How do you cover a patch of protein that is greasy and charged at once? That was the problem posed by our target, a response regulator transcription factor from Coriobacteriaceae, or possibly one domain of it. Its site set aromatic rings and small hydrocarbon side chains, which favor burial, beside arginine and lysine, which need water or a polar partner.

Here is the target sequence: MDAGANDYLTKPFAAKELLARIRAMTRAATAIDATTLSVGNVRLDTASCTLAGPLGEEHLANREFQLMELFMRNAGTRMPTERLMLEVWGEDAPEGANVVWVYIPYLRKKLTALGANVAIRASRNQGYSLEVVEEGE

And here is the starting design, an 88-residue minibinder: SEEEEIVESLKELRENGELGPEDVYYVLKYIQDPKSGLSKKTKERMLKIIAKELKGPYMQEEDLQEMFEQFNFSEEQKKLFREALKNN

Predicted starting complex, target first:
Amino acid sequence: MDAGANDYLTKPFAAKELLARIRAMTRAATAIDATTLSVGNVRLDTASCTLAGPLGEEHLANREFQLMELFMRNAGTRMPTERLMLEVWGEDAPEGANVVWVYIPYLRKKLTALGANVAIRASRNQGYSLEVVEEGE
Amino acid sequence: SEEEEIVESLKELRENGELGPEDVYYVLKYIQDPKSGLSKKTKERMLKIIAKELKGPYMQEEDLQEMFEQFNFSEEQKKLFREALKNN
Repeated sequence: MDAGANDYLTKPFAAKELLARIRAMTRAATAIDATTLSVGNVRLDTASCTLAGPLGEEHLANREFQLMELFMRNAGTRMPTERLMLEVWGEDAPEGANVVWVYIPYLRKKLTALGANVAIRASRNQGYSLEVVEEGE
Repeated sequence: SEEEEIVESLKELRENGELGPEDVYYVLKYIQDPKSGLSKKTKERMLKIIAKELKGPYMQEEDLQEMFEQFNFSEEQKKLFREALKNN
């Protein structure tokens, strides 16, 4: 096993060093005009990157924030995966890679935790949309 | 062992709520990179931790198929991952 000469931090390291190494690839947040977006019963504060609903608030990091903002600005509109990749990742994404899918379960979990009446719908090969599902929640 | 420490480190990160989507993406890339040198057992243990992180109700079939295709999951790995998603 060649792990002993590996350039990755596989030799003795703490859990936080592993995460710090992985997080070093995280792009710094891009400044966006400070506004509050509202769709259904959720609000997004673009200055603090905070998503709020009836049951509380959740911070959205970097790409989670950018993706959620795009969904909220385009509520009800299906956006192809290629558009989401271009508008959120642009040239930062590996060519041909689709990273949108890994963010979707995280956003859904946060929306559920907030008591949101919006849902992210996926359609195979057609992309994603944010839809208001029930207003009385 | 070093592999045990890697698995325990990933487990601790998940339990502490310190994994995010970018972390999950790059951990998957590491697991499936032939140069990582990870044993089959260690890959399987790490995949189970990732499955717990993604939690089945929030991970829909469209997302799962994208992950499998993008990272070239073997049929054995797909079965293991689906079981871990269901059993969380």

Nothing here was measured: the structures were predicted, and each effect came from comparing how the modelled interfaces were rated.

At the start, the binder's second helix laid P21, V24, Y25 and L28 against the target's V99, W101, V102, Y103 and Y106. A binder loop carrying Y58, M59 and Q60 ran past the target's W101 and R108, and the fourth helix met those same residues from another side. Every replacement was made in the binder, and each candidate was compared with the best design so far, which I'll call the reference.

We began with Y58E and D63Y, a pair predicted to be severely harmful. Y58 had rested against the target's P105, R108 and K109, while D63 had formed a salt bridge with its R108 and a hydrogen bond with its Y128. The candidate had no reliable placement on the target. Losing an aromatic cover and swapping a small acid for a bulky ring could each have been responsible.

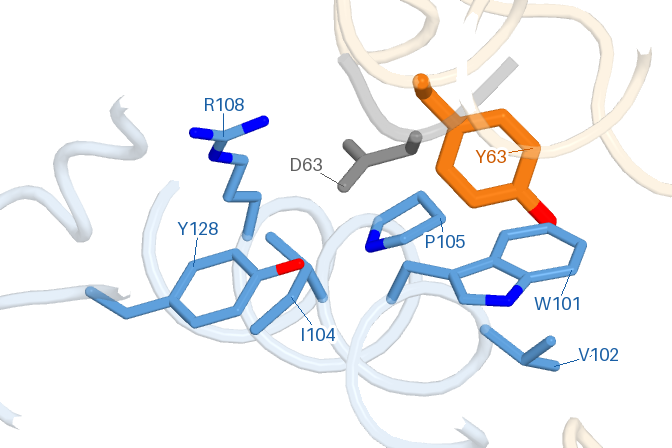
D63Y beside the target's W101, R108 and Y128, with the old side chain in gray, the new one in orange and target residues in blue. Dashes in these pictures mark polar contacts in a single prediction; the discussion ignores those that don't recur across predictions.

Q60V with M67I was predicted to be harmful. Valine still touched the target's R108 but could not make the glutamine's hydrogen bond. Isoleucine stayed against the target's W101, though the binder's M59 lost that contact, and its K55 came close to the like-charged K109 of the target. Any of these might have contributed.

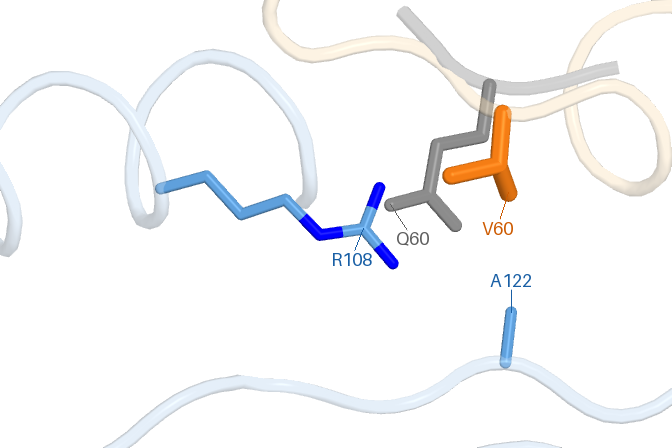
Q60V with the target's R108 and A122.

For P21A with E53V, the prediction was harmful too. Alanine kept the proline's contacts with the target's V102, Y103 and Y106 but no longer reached E64. At position 53, valine gave up a hydrogen bond to the target's Y106 and only grazed the ring. A new backbone hydrogen bond from the binder's L19 to that tyrosine apparently did not compensate.

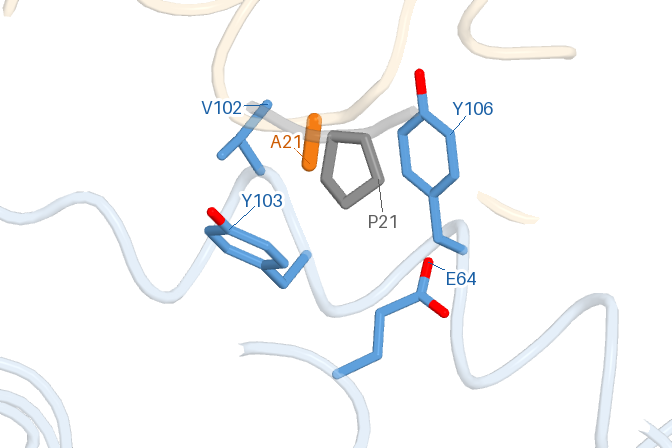
P21A among the target's E64, V102, Y103 and Y106.

Next came E2K and M67L, predicted to be harmful together. Position 2 had no lasting target contact before or after, and leucine lay against the target's W101 as methionine had. But the binder shifted, again bringing its K55 near the target's K109. Perhaps a branched side chain fitted the tryptophan less well than flexible methionine, although the distant charge reversal could not be excluded.

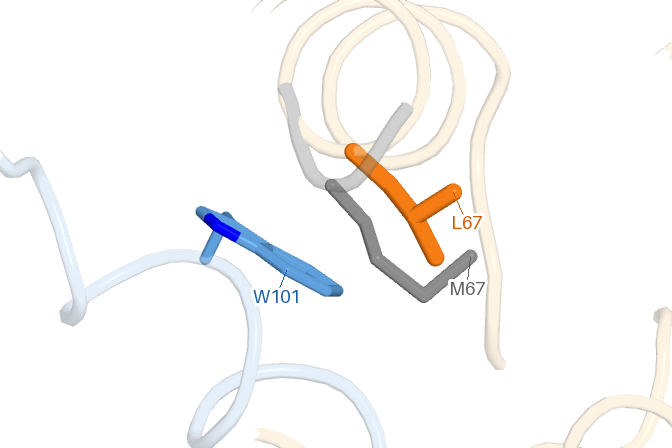
M67L against the target's W101.

D33W with M67Y was predicted to be very harmful. D33 had sat in a loop without a stable target contact, whereas M67 had lain on the target's W101. No dependable complex emerged, so I can only suggest that tyrosine crowded that spot, or that tryptophan disturbed the binder's loop.

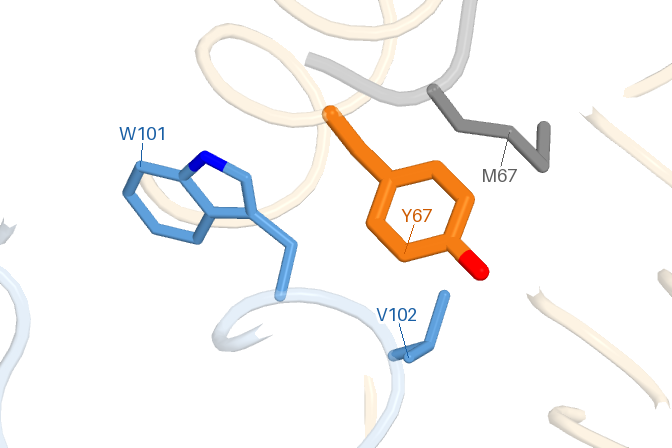
M67Y near the target's W101 and V102.

The combination of E2L and D63S was predicted to be harmless, with no real gain. Position 2 stayed out of contact. Serine lost the aspartate's links to the target's R108 and Y128, but hydrogen-bonded to the backbone of W101. Now notice the neighbor: as the binder shifted, its E62 took over the salt bridge to R108. One acid seemed able to stand in for another. The starting design remained the reference.

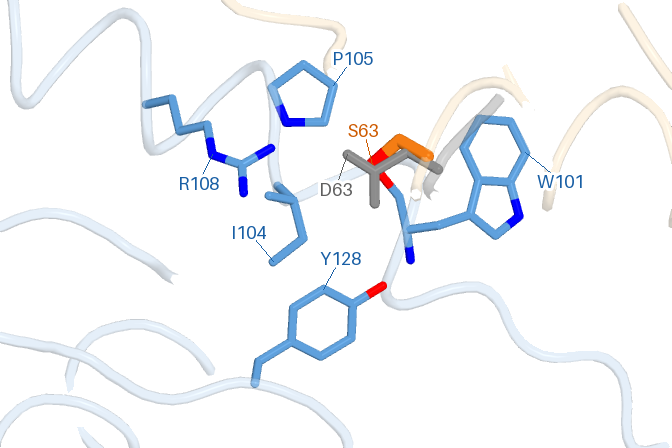
D63S with the target's W101, R108 and Y128.

E5D and L19I were predicted to be neutral. Neither acid at position 5, in the first helix, engaged the target, and isoleucine in the loop at 19 brushed the target's Y106 just as leucine had. These conservative replacements were not carried forward.

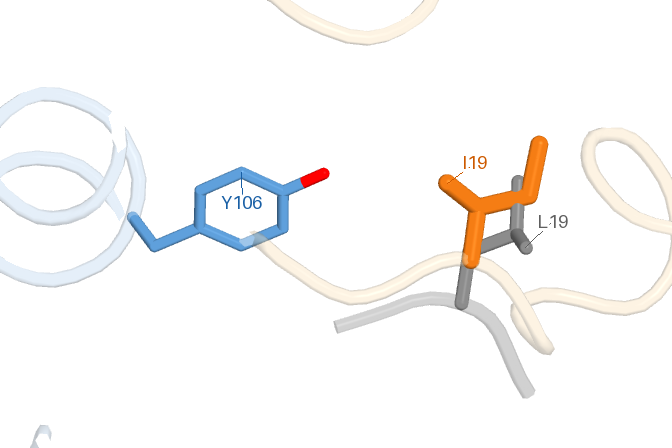
L19I beside the target's Y106.

L54M with G56S came out as strongly harmful in the prediction. L54, in the third helix, had only skimmed the target's P105 and Y106, and G56 had no regular contact, yet the candidate could not be placed with confidence. Those contacts explained little. Glycine permits backbone angles that other residues resist, so the shape of the loop ahead of Y58 may have suffered.

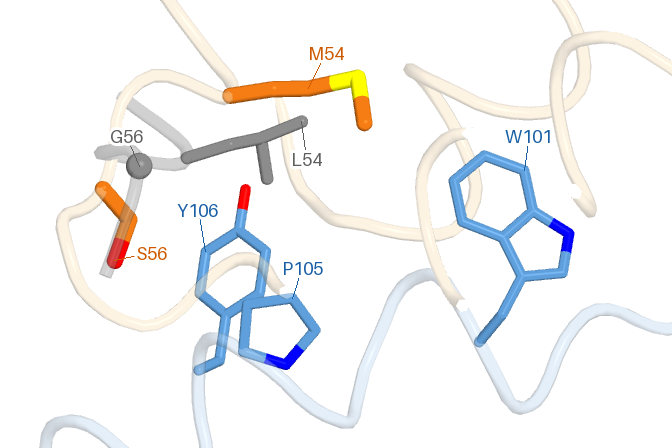
L54M and G56S with the target's W101, P105 and Y106.

E2S and K78R were predicted to be helpful, and this candidate became the reference. Neither position, one at the start of the chain and one in the fifth helix, held a contact with the target before or after. The binder's E22 even lost its hydrogen bond to the target's Y103. The contacts did not account for the gain.

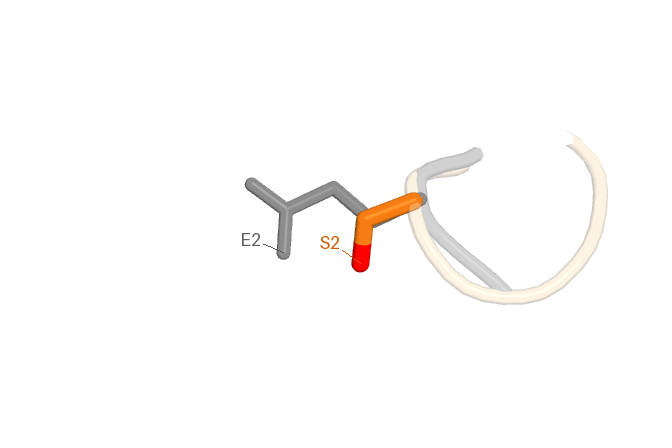
E2S, with the old binder laid onto the new pose and no target residue near enough to draw.

On that background, P21D with L54A was predicted to be highly harmful. Proline had nestled among the target's V102, Y103 and Y106, and the leucine had lain at the edge of the site. No convincing arrangement survived. Burying a carboxylate there would be costly, and trimming the leucine may also have loosened the binder.

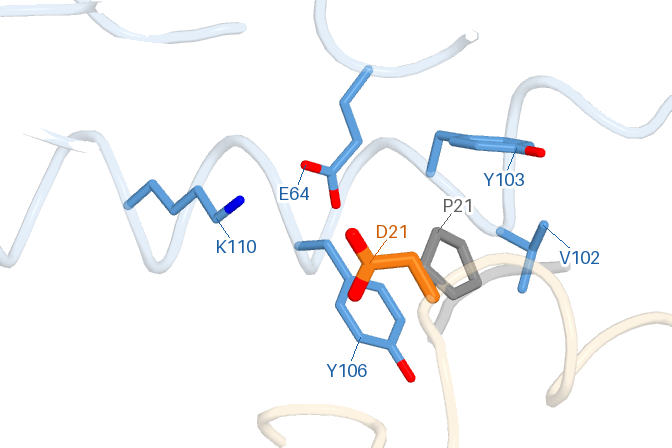
P21D near the target's V102, Y103 and Y106, with the variant laid onto the earlier design's pose.

The prediction for P21S with E66N was also severely harmful, again without a trustworthy complex. Serine put a small polar group in place of the proline ring. E66, in the fourth helix, had hydrogen-bonded to the target's N98 and leaned on W101, and the shorter asparagine might have fallen short of both.

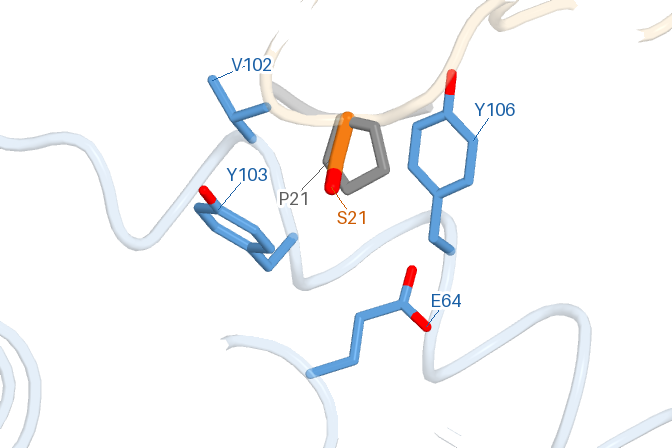
P21S among the target's E64, V102, Y103 and Y106.

D63E with L85I was predicted to be very helpful, and gave us a new reference. Glutamate kept the salt bridge to the target's R108 and the hydrogen bond to Y128. With the binder repositioned, it also packed against the target's W101, I104 and Y128. An extra methylene plausibly let one side chain serve both the charged and the greasy parts of the site. Position 85, in the fifth helix, remained off the interface, so D63E was the likelier cause, though it was never tested alone.

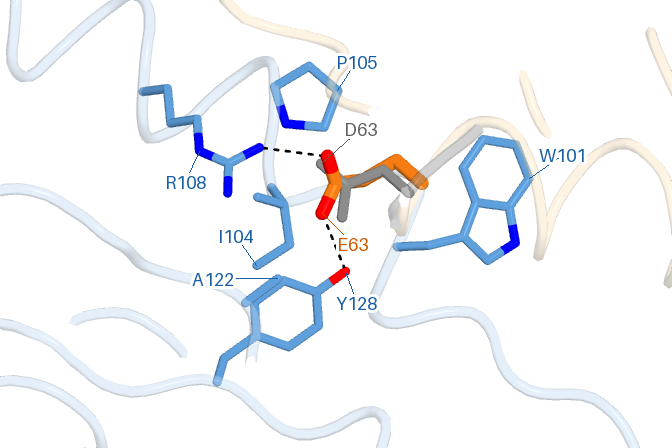
D63E with the target's W101, I104, R108 and Y128.

Against this reference, E22P with M59E was predicted to be very harmful. Position 22 made only glancing contact with the target's Y103 either way. Methionine at 59 had covered the target's W101, but glutamate left the ring and scarcely met R108. The binder moved, and both Y58 and Q60 lost their hydrogen bonds to that arginine. New contacts from the binder's E53 and L54 evidently did not make up the loss. An acid near an arginine, it seemed, also needed the right geometry.

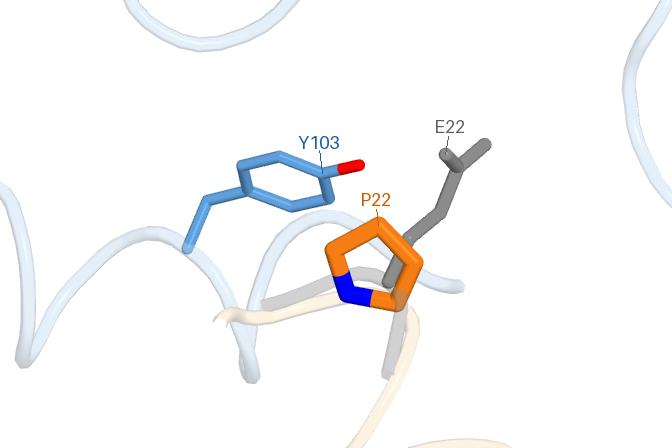
E22P beside the target's Y103.

V24Y and Q60A together were predicted to be harmful. Valine had fitted against the target's V102, whereas the larger tyrosine lost that contact and only brushed Y106. Alanine at 60 gave up the hydrogen bond and most of the contact with the target's R108. As with Q60V, removing the amide accompanied a setback, which suggested a role for it without proving one.

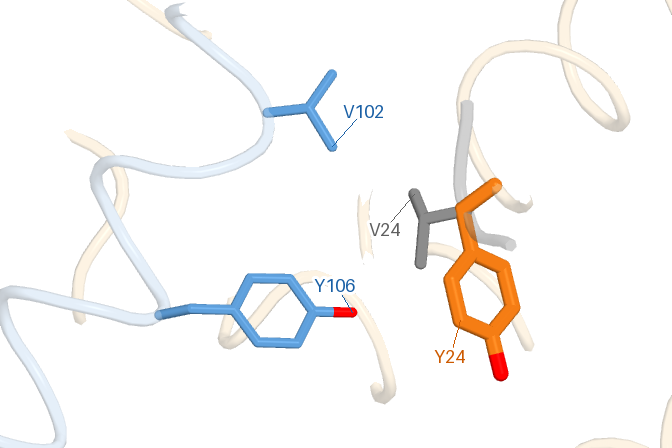
V24Y with the target's V102 and Y106.

V24A with Y25F was predicted to be harmless, leaving the reference in place. Alanine largely withdrew from the target's V102, but phenylalanine now covered both V99 and V102, where tyrosine had engaged only V99. The binder's L19 and L54 also gained contacts with the target's Y106. Neighboring side chains could apparently share out the job of covering this hydrophobic patch.

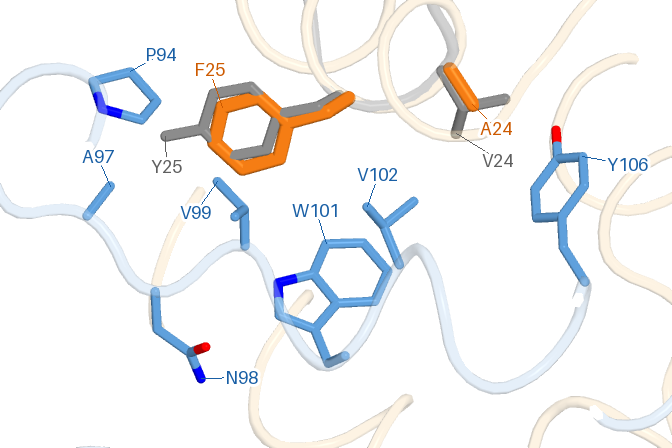
V24A and Y25F near the target's V99, V102 and Y106, with the old binder laid onto the new pose.

P21F with M59Q was predicted to be severely harmful, and no credible placement was found. Phenylalanine may have been too large for the proline's seat among the target's V102, Y103 and Y106, while glutamine offered a polar amide where methionine had covered W101.

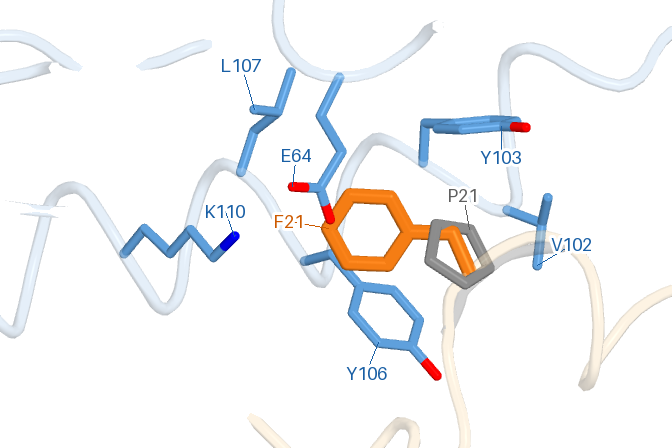
P21F near the target's V102, Y103 and Y106, with the variant laid onto the earlier design's pose.

The best design overall therefore carried E2S, K78R, D63E and L85I. It was predicted to be far better than the start, with a confidently modelled interface.

Here is its sequence: SSEEEIVESLKELRENGELGPEDVYYVLKYIQDPKSGLSKKTKERMLKIIAKELKGPYMQEEELQEMFEQFNFSEEQRKLFREAIKNN

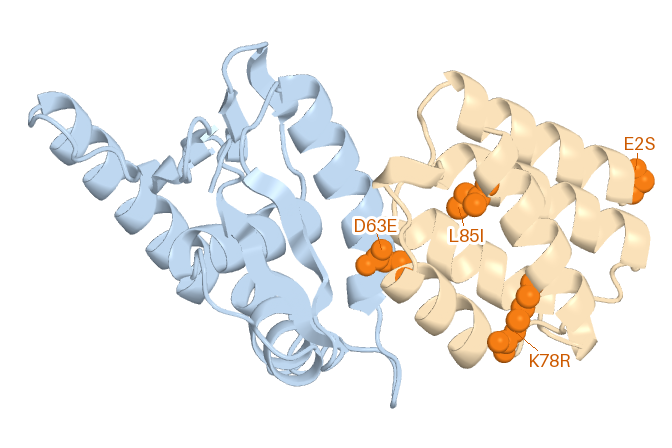
The whole final complex, with the target in pale blue, the binder in pale orange and the side chains that differ from the start as orange spheres.

So what did this target want from a binder? Replacements always came in pairs, so the lessons for single positions are inferences. The predictions favored a mostly hydrophobic collar around the target's W101, built from the binder's L28, M59, M67 and F71, with E66 and Q70 adding hydrogen bonds to N98 and W101. At the target's R108 they favored an aromatic Y58, a hydrogen-bonding Q60 and above all glutamate at 63, long enough to pack while pairing its charge. Across the target's V99, V102, Y103 and Y106 they favored a compact proline at 21, a small hydrophobic residue at 24 and a ring at 25, with the binder's E53 hydrogen-bonding to Y106.

The predictions argued against replacing P21, putting polar groups at 59, branched or aromatic side chains at 67, or bulky rings at 24 and 63. They also counseled against stripping the amide from 60, disturbing L54 and G56, or letting the binder's K55 drift toward the target's K109. The favored binder covered the rings closely and met the arginine with an acid that could reach it.